A histidine sits on a helix of our target, with two more histidines nearby, each ring able to give or accept a hydrogen bond. The target is a DinB family protein from Pseudomonadota, and we are editing a 76-residue minibinder against it. Every structure and every verdict on binding here comes from prediction, and none from experiment.

Here is the target: MPNSTLLSLFRYKAWADGELLDALATLDAAQYGEAHHTALRIFNHIHVVDAIFKGNLLGEPHGFSATNTPETPTLAALRSAIGKLDAWYLDYVASLSQADGEAVLSFNFVDGDKGQMNRAEMLLHLVTHGGYHRGAIGRLLVQCGITPPRDTLTTFLHRSEPERRGG

And here is the starting binder: MEKIFKGLSKQQLMDLAIYLENFLLESGDYDLFKPLMKISDAGDSEKIIEFFAKHEGKLEKAMRKFFKRNGLEYKR

Computed backbone of the complex, before any changes:
């Protein structure tokens, strides 16, 4: 049986990623070029880590030698890549049995250190790691006069399932 | 400081810059993350080396790990 809390967390992550991409799209890159570029670098780091962990979760090579790329993608390219990977994770988590989630994997971090975590822990890392760095992007947006999205699990749950409020 | 980076190709130097950029980002040191990112984007090898030398105290452990991973000798 799939872990319904983990699925809710990845639905939240996909929603939060989309909301932040939308907010970033409103930032005038000509006026705020340094902040816009910094935000793309941080967001690309989130995405690359998600892609690395996909490989580790599947036991497949991911092809990255670092947790970011030398080139910074455009916002449009990042939106497409993040959207595809978030959708993949939703399908992966939805089909993940409890036993497979508890299975311990051994893998290497890109810096060569060994890692050992079960799949559920690896997936929880991606949710918390993404949130940590989205917060940094949100602060950049504030500094540029843009209100960042209200990036919380409680907001997501009550917007997507408003019946929760009525009991 | 030039001795530490002697023998690094431009590609290796840029790879080191990205590695250290990520180290700074993950540690929350935005004061160093932002200028390194800017210098790296410009591809300014001299400023990159100056940055590494200026901040060696903060960066040394991470740089040694990168050097070891890549079979490079960290000579002070």
């Amino acid at each position: 049986m799939p872990n319904s809390t983990l699925l809710s967390l990845f639905r939240y992550k996909a929603w939060a990623d989309g909301e932040l991409l939308d907010a970033l799209a409103t930032l005038d890159a000509a006026q705020y070029g340094e902040a816009h570029h910094t935000a793309l670098r941080i967001f690309n780091h989130i995405h690359v880590v998600d892609a690395i962990f996909k490989g580790n979760l599947l036991g497949e090579p991911h092809g990255f030698s670092a947790t970011n790329t030398p080139e910074t993608p455009t916002l449009a390219a990042l939106r497409s890549a993040i959207g595809k990977l978030d959708a993949w994770y939703l399908d992966y988590v939805a089909s993940l049995s409890q036993a497979d989630g508890e299975a311990v994997l051994s893998f290497n971090f890109v810096d060569g250190d060994k890692g050992q975590m079960n799949r559920a822990e690896m997936l929880l890392h991606l949710v918390t790691h993404g949130g940590y760095h989205r917060g940094a992007i949100g602060r950049l947006l504030v500094q540029c006069g843009i209100t960042p999205p209200r990036d919380t699990l409680t907001t997501f749950l009550h917007r997507s399932e408003p019946e929760r409020r009525g009991g | 400081m030039e001795k530490i980076f002697k023998g690094l190709s431009k590609q290796q130097l840029m790879d080191l810059a990205i590695y250290l950029e990520n180290f700074l980002l993950e540690s929350g040191d935005y004061d160093l993350f932002k200028p390194l990112m800017k210098i790296s984007d410009a591809g300014d090898s001299e400023k990159i080396i100056e940055f590494f030398a200026k901040h060696e105290g903060k960066l040394e452990k991470a740089m040694r790990k990168f050097f070891k991973r890549n079979g490079l000798e960290y000579k002070r």

That histidine is the target's H45, and its companions are H129 and H133. Swaps are always in the binder, each made on the best version so far, which we call the working design.

We begin with E to L at position 26, in the first helix, and for binding to the target, the swap is predicted to be detrimental. Neither version can be placed on the target with confidence, so contacts cannot tell us why. We keep the glutamate.

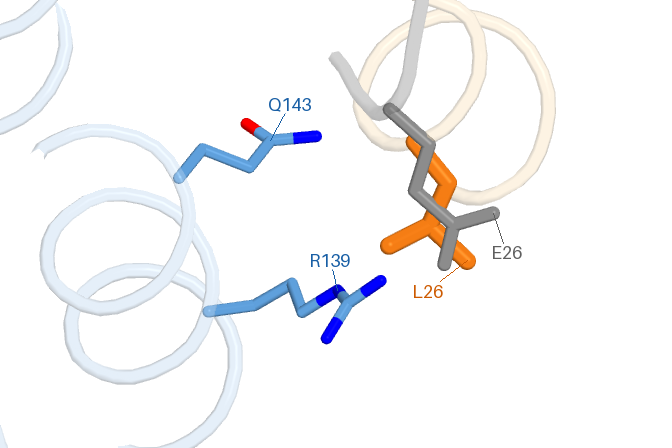
E to L at position 26, with the old binder laid onto the new pose, showing the old side chain in gray, the new in orange, and target R139 and Q143 in blue. These views use one predicted model apiece and draw its polar contacts as dashes; the text counts only contacts that most of the models share.

Next come I to L at position 18, in the first helix, and R to K at position 69, in the third. The predicted hold on the target is far tighter. The binder now has a well-defined position, with L18 resting against the target's loop residues A66, N68, T69 and P70, and K69 against target D111. Leucine branches farther from the backbone than isoleucine and may fit that loop better, though this step alone cannot divide the credit. Both swaps enter the working design.

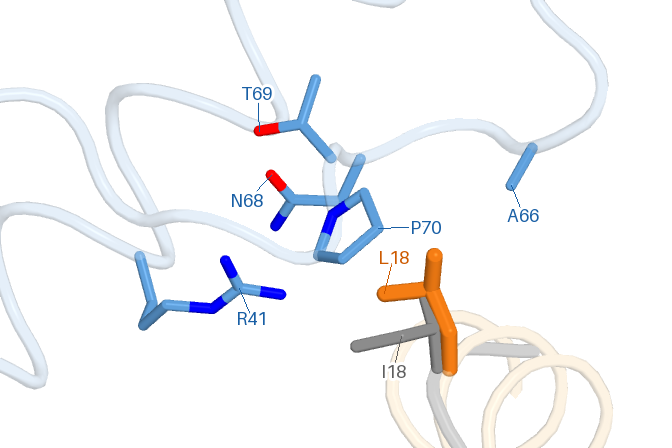
I to L at position 18, with target R41, A66, N68, T69 and P70.

With L to I at position 25, in the first helix, modelled binding falls far behind that of the working design. Leucine lies against target I42, H45 and H133, whereas isoleucine keeps only H45. A new contact between binder F33 and target T38 does not make up for it. The two side chains are the same size, so shape is probably what matters. Leucine stays.

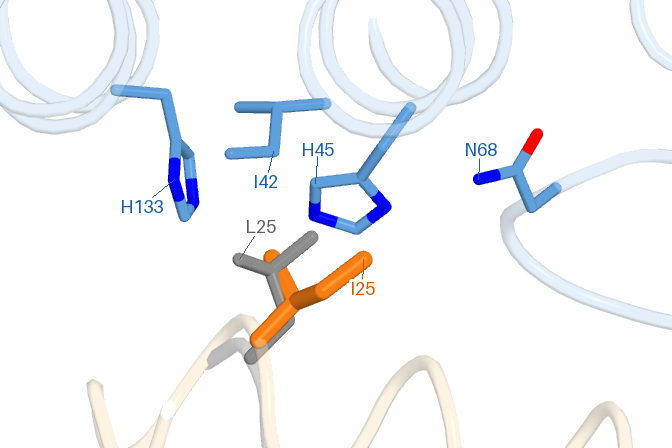
L to I at position 25, with target I42, H45, N68 and H133.

Now take K to R at position 69, which is computed to be detrimental to binding. Lysine leans on target D111. Arginine touches V110, D111 and G112 and hydrogen-bonds to the target backbone at S65 and V110, so the contacts do not explain the loss. We keep lysine. Notice, though, that this variant differs from the start only by L18, which suggests that the leucine is enough to settle the binder in place.

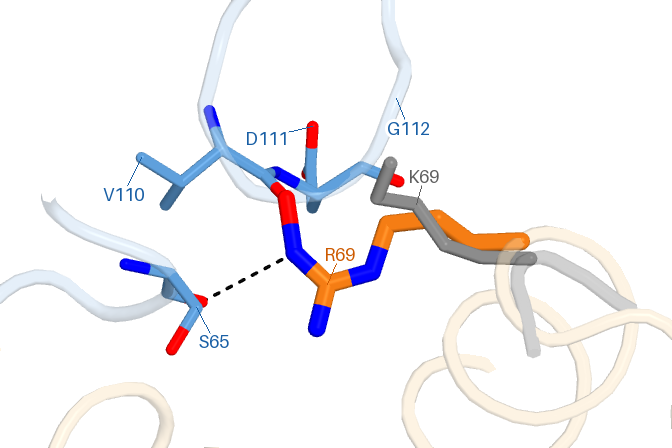
K to R at position 69, with target S65, V110, D111 and G112.

The next swap is D to E at position 41, in the second helix. The expected effect is a tighter hold. Aspartate only grazes target H37, while glutamate lies against it and hydrogen-bonds to both H37 and T72. The charge is unchanged, so the extra methylene presumably brings the carboxylate within reach of its partners. E41 joins the working design.

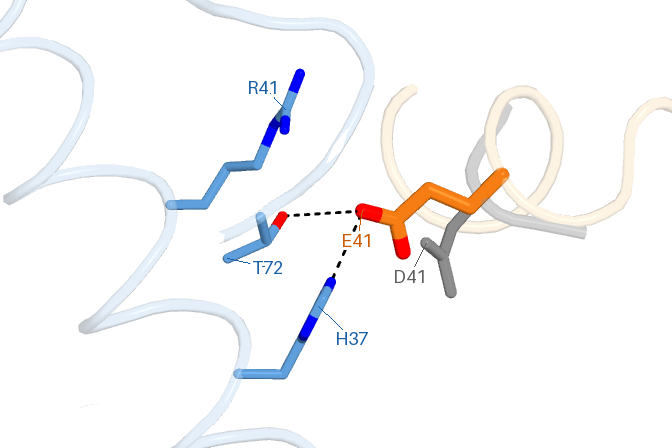
D to E at position 41, with target H37, R41 and T72.

Combine N to E at position 22, Y to N at position 30 and K to L at position 65, and predicted binding trails the working design by a long way. Beforehand, binder N22 hydrogen-bonds to target T67, Y30 rests on target A136, and K65 forms salt bridges with target D111 and D113. Afterwards, there is no reliable placement. Leucine cannot pair with those acids, which may contribute, but no swap is isolated here. We take none forward.

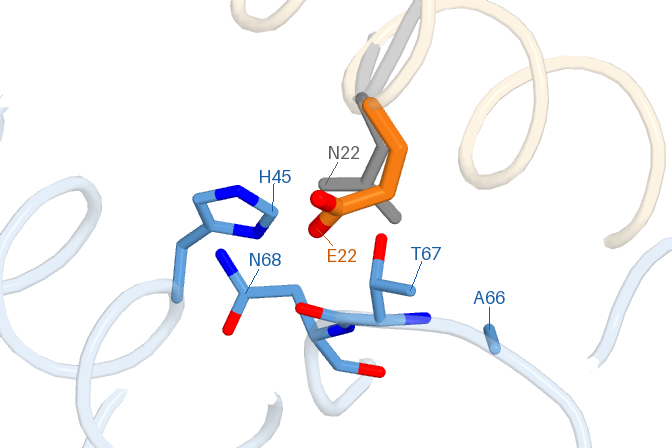
N to E at position 22, overlaid on the earlier design's pose, with target H45, A66, T67 and N68.

Together, E to W at position 26, E to W at position 41 and K to Q at position 65 are predicted to be severely detrimental. Here we meet our histidines: in the working design, E26 hydrogen-bonds to target H45, H129 and H133. Tryptophan puts a bulky ring in place of that carboxylate, and likewise of the one facing target H37 and T72, while glutamine removes the charge facing D111 and D113. Any of these might explain why the variant finds no convincing position. We set it aside.

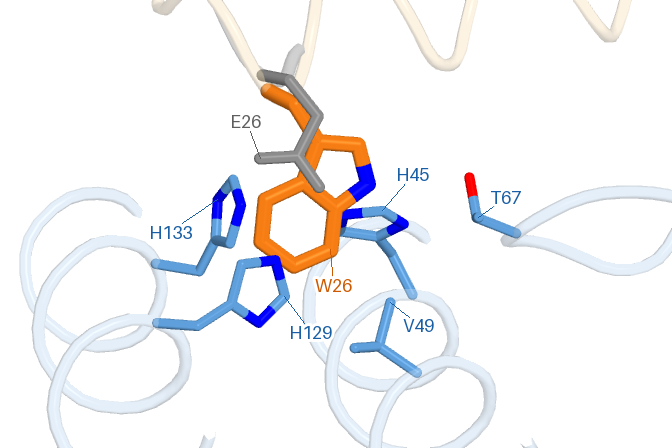
E to W at position 26, overlaid on the earlier design's pose, with target H45, V49, T67, H129 and H133.

Our next step pairs Y to N at position 19 with L to V at position 25. The modelled hold is much looser. In the first helix, the tyrosine rests on target D111, whereas asparagine merely brushes S65 and A66. Valine, like isoleucine before it, keeps target H45 but loses I42 and H133. Binder K69 gains a hydrogen bond to the backbone of target S65, but the packing lost by the smaller side chains seems to outweigh it. Neither swap is kept.

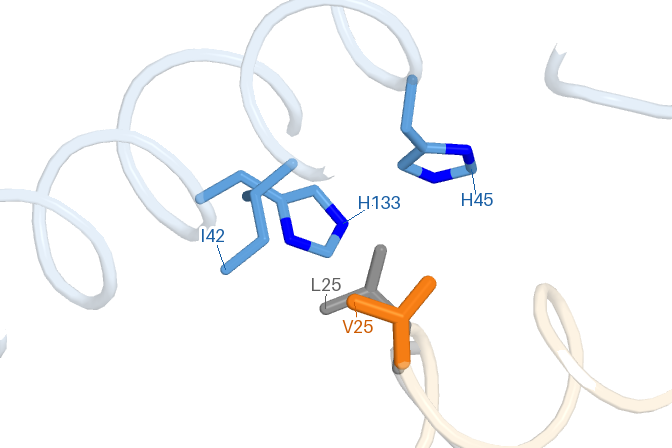
L to V at position 25, with target I42, H45 and H133.

With F to R at position 33 and E to T at position 41, both in the second helix, computed binding lags far behind the working design. Binder F33 ordinarily sits against target I42, a hydrophobic partner unlikely to welcome arginine, and threonine is probably too short to span target H37 and T72. The variant's placement is uncertain, so both explanations remain guesses. The working design stands.

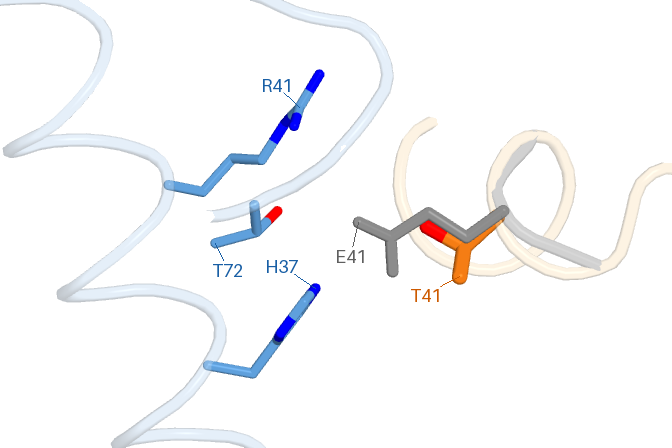
E to T at position 41, overlaid on the earlier design's pose, with target H37, R41 and T72.

Then we have N to I at position 22 with K to R at position 65, a pair expected to be highly detrimental to binding. No dependable arrangement of the complex emerges. Isoleucine's side chain cannot replace asparagine's hydrogen bond to target T67. Arginine keeps the charge that suits target D111 and D113, but has a different shape. We cannot tell which matters, and we drop both.

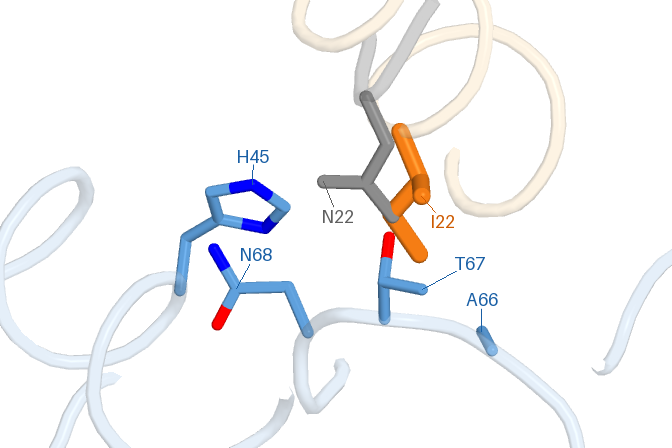
N to I at position 22, overlaid on the earlier design's pose, with target H45, A66, T67 and N68.

Now the swaps are Y to A at position 19, L to F at position 25 and F to Y at position 33. The predicted grip is far looser. The original residues lie against target D111, against I42, H45 and H133, and against I42, respectively, and the variant has no settled position. Removing one ring, adding another and bringing a hydroxyl to a hydrophobic contact could each disturb the fit. All are discarded.

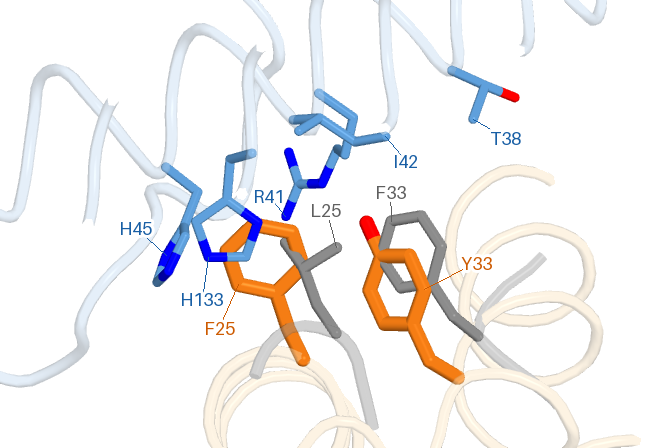
L to F at position 25 and F to Y at position 33, overlaid on the earlier design's pose, with target T38, R41, I42, H45 and H133.

With F to W at position 33 alone, modelled binding falls far short of the working design. Tryptophan keeps phenylalanine's contact with target I42 and adds T38 and R41. But look at binder L25, which loses its own contact with I42. The larger ring appears to gain ground at the leucine's expense. Phenylalanine stays.

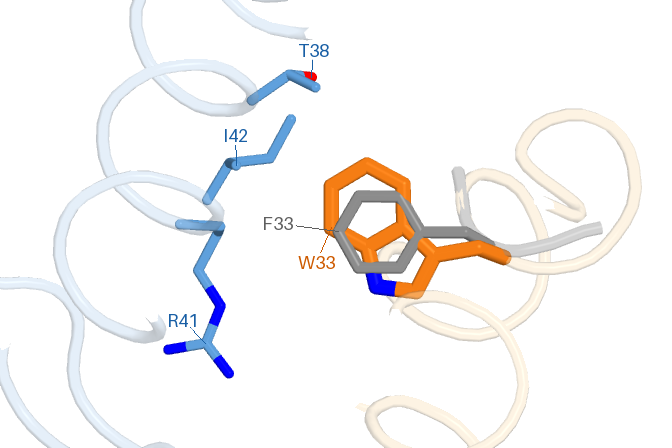
F to W at position 33, with target T38, R41 and I42.

Taken together, N to F at position 22, L to I at position 25 and E to D at position 41 are computed to be strongly detrimental. The binder can no longer be placed reliably. Phenylalanine has no side-chain hydrogen bond to offer target T67, and we have already seen I25 and D41 each fare worse than the residues they replace here. The losses may add up, and we keep none of these swaps.

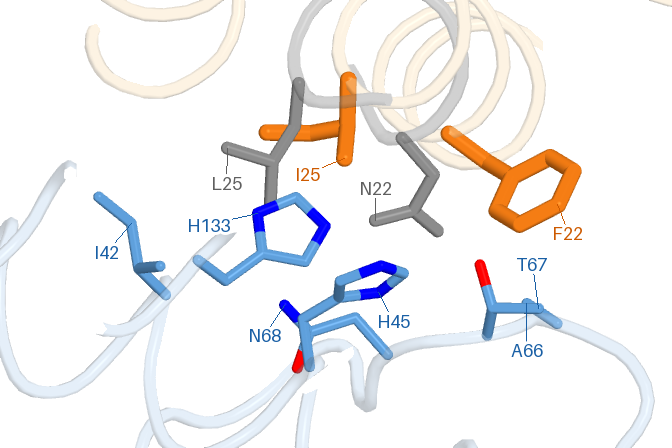
L to I at position 25 and N to F at position 22, overlaid on the earlier design's pose, with target I42, H45, T67 and H133.

The next swap is E to K at position 41, and the expected hold is much looser. Glutamate hydrogen-bonds to target H37 and T72, while the lysine variant has no trustworthy pose. Charged lysine cannot accept hydrogen bonds, and the target's nearby R41 may repel it. Glutamate remains.

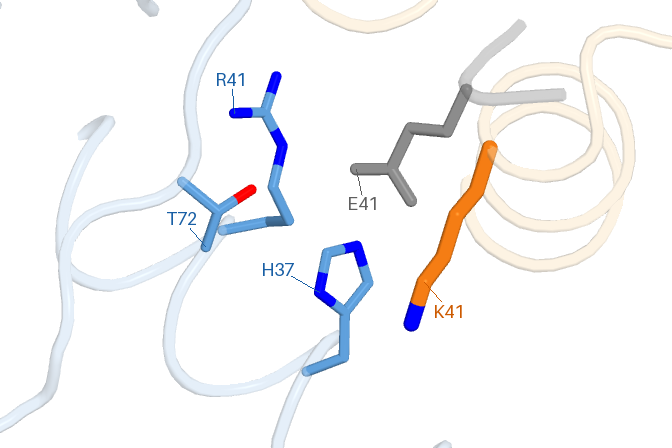
E to K at position 41, overlaid on the earlier design's pose, with target H37, R41 and T72.

With N to S at position 22, K to E at position 34 and I to M at position 39, predicted binding surpasses that of the working design. Serine preserves the hydrogen bond to target T67 without asparagine's packing. In the second helix, binder position 34 touches target T38 before and after, and position 39 makes no lasting contact either way. The contacts do not account for the gain or single out a swap. All three are carried forward.

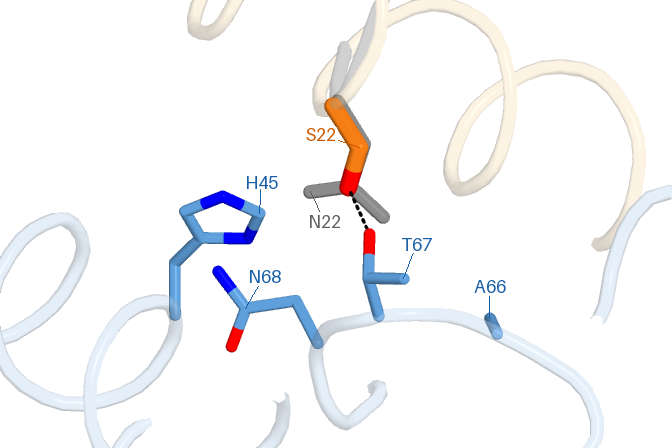
N to S at position 22, with target H45, A66, T67 and N68.

That gives us the best design overall, with a confidently modelled interface and far better predicted binding than the start. It carries L18, S22, E34, M39, E41 and K69.

Here is its sequence: MEKIFKGLSKQQLMDLALYLESFLLESGDYDLFEPLMKMSEAGDSEKIIEFFAKHEGKLEKAMRKFFKKNGLEYKR

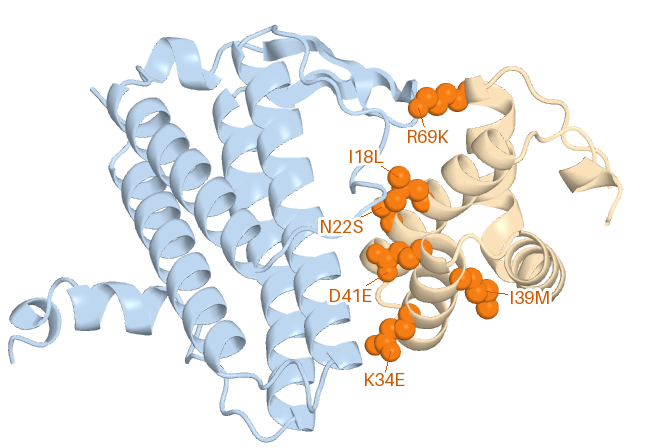
The whole final complex, with the target in pale blue, the binder in pale orange, and side chains that differ from the start as orange spheres.

So what does this target want? The predictions favor closely fitted hydrophobic side chains: leucine at binder position 18 against the target loop from A66 to P70, leucine at 25 against I42, H45 and H133, and phenylalanine at 33 against R41 and I42. Binder Y19, Y30 and M37 add packing, though none is tested alone.

Around these, the predictions favor glutamate at 26 for the target's histidine cluster, glutamate at 41 for its H37, T72 and R41, and a small hydrogen-bonding residue at 22 for its T67. Lysines at 65 and 69 suit the target's acidic stretch from V110 to D113. Binder E21 and K38, never varied, form salt bridges with target R41 and E34, respectively.

They argue against branching next to the backbone at 25, tryptophan at 33, a shorter or positive side chain at 41, and arginine at 69. On this surface, even a conservative swap can cost a great deal of predicted binding, and a side chain that touches more of the target can still fit worse.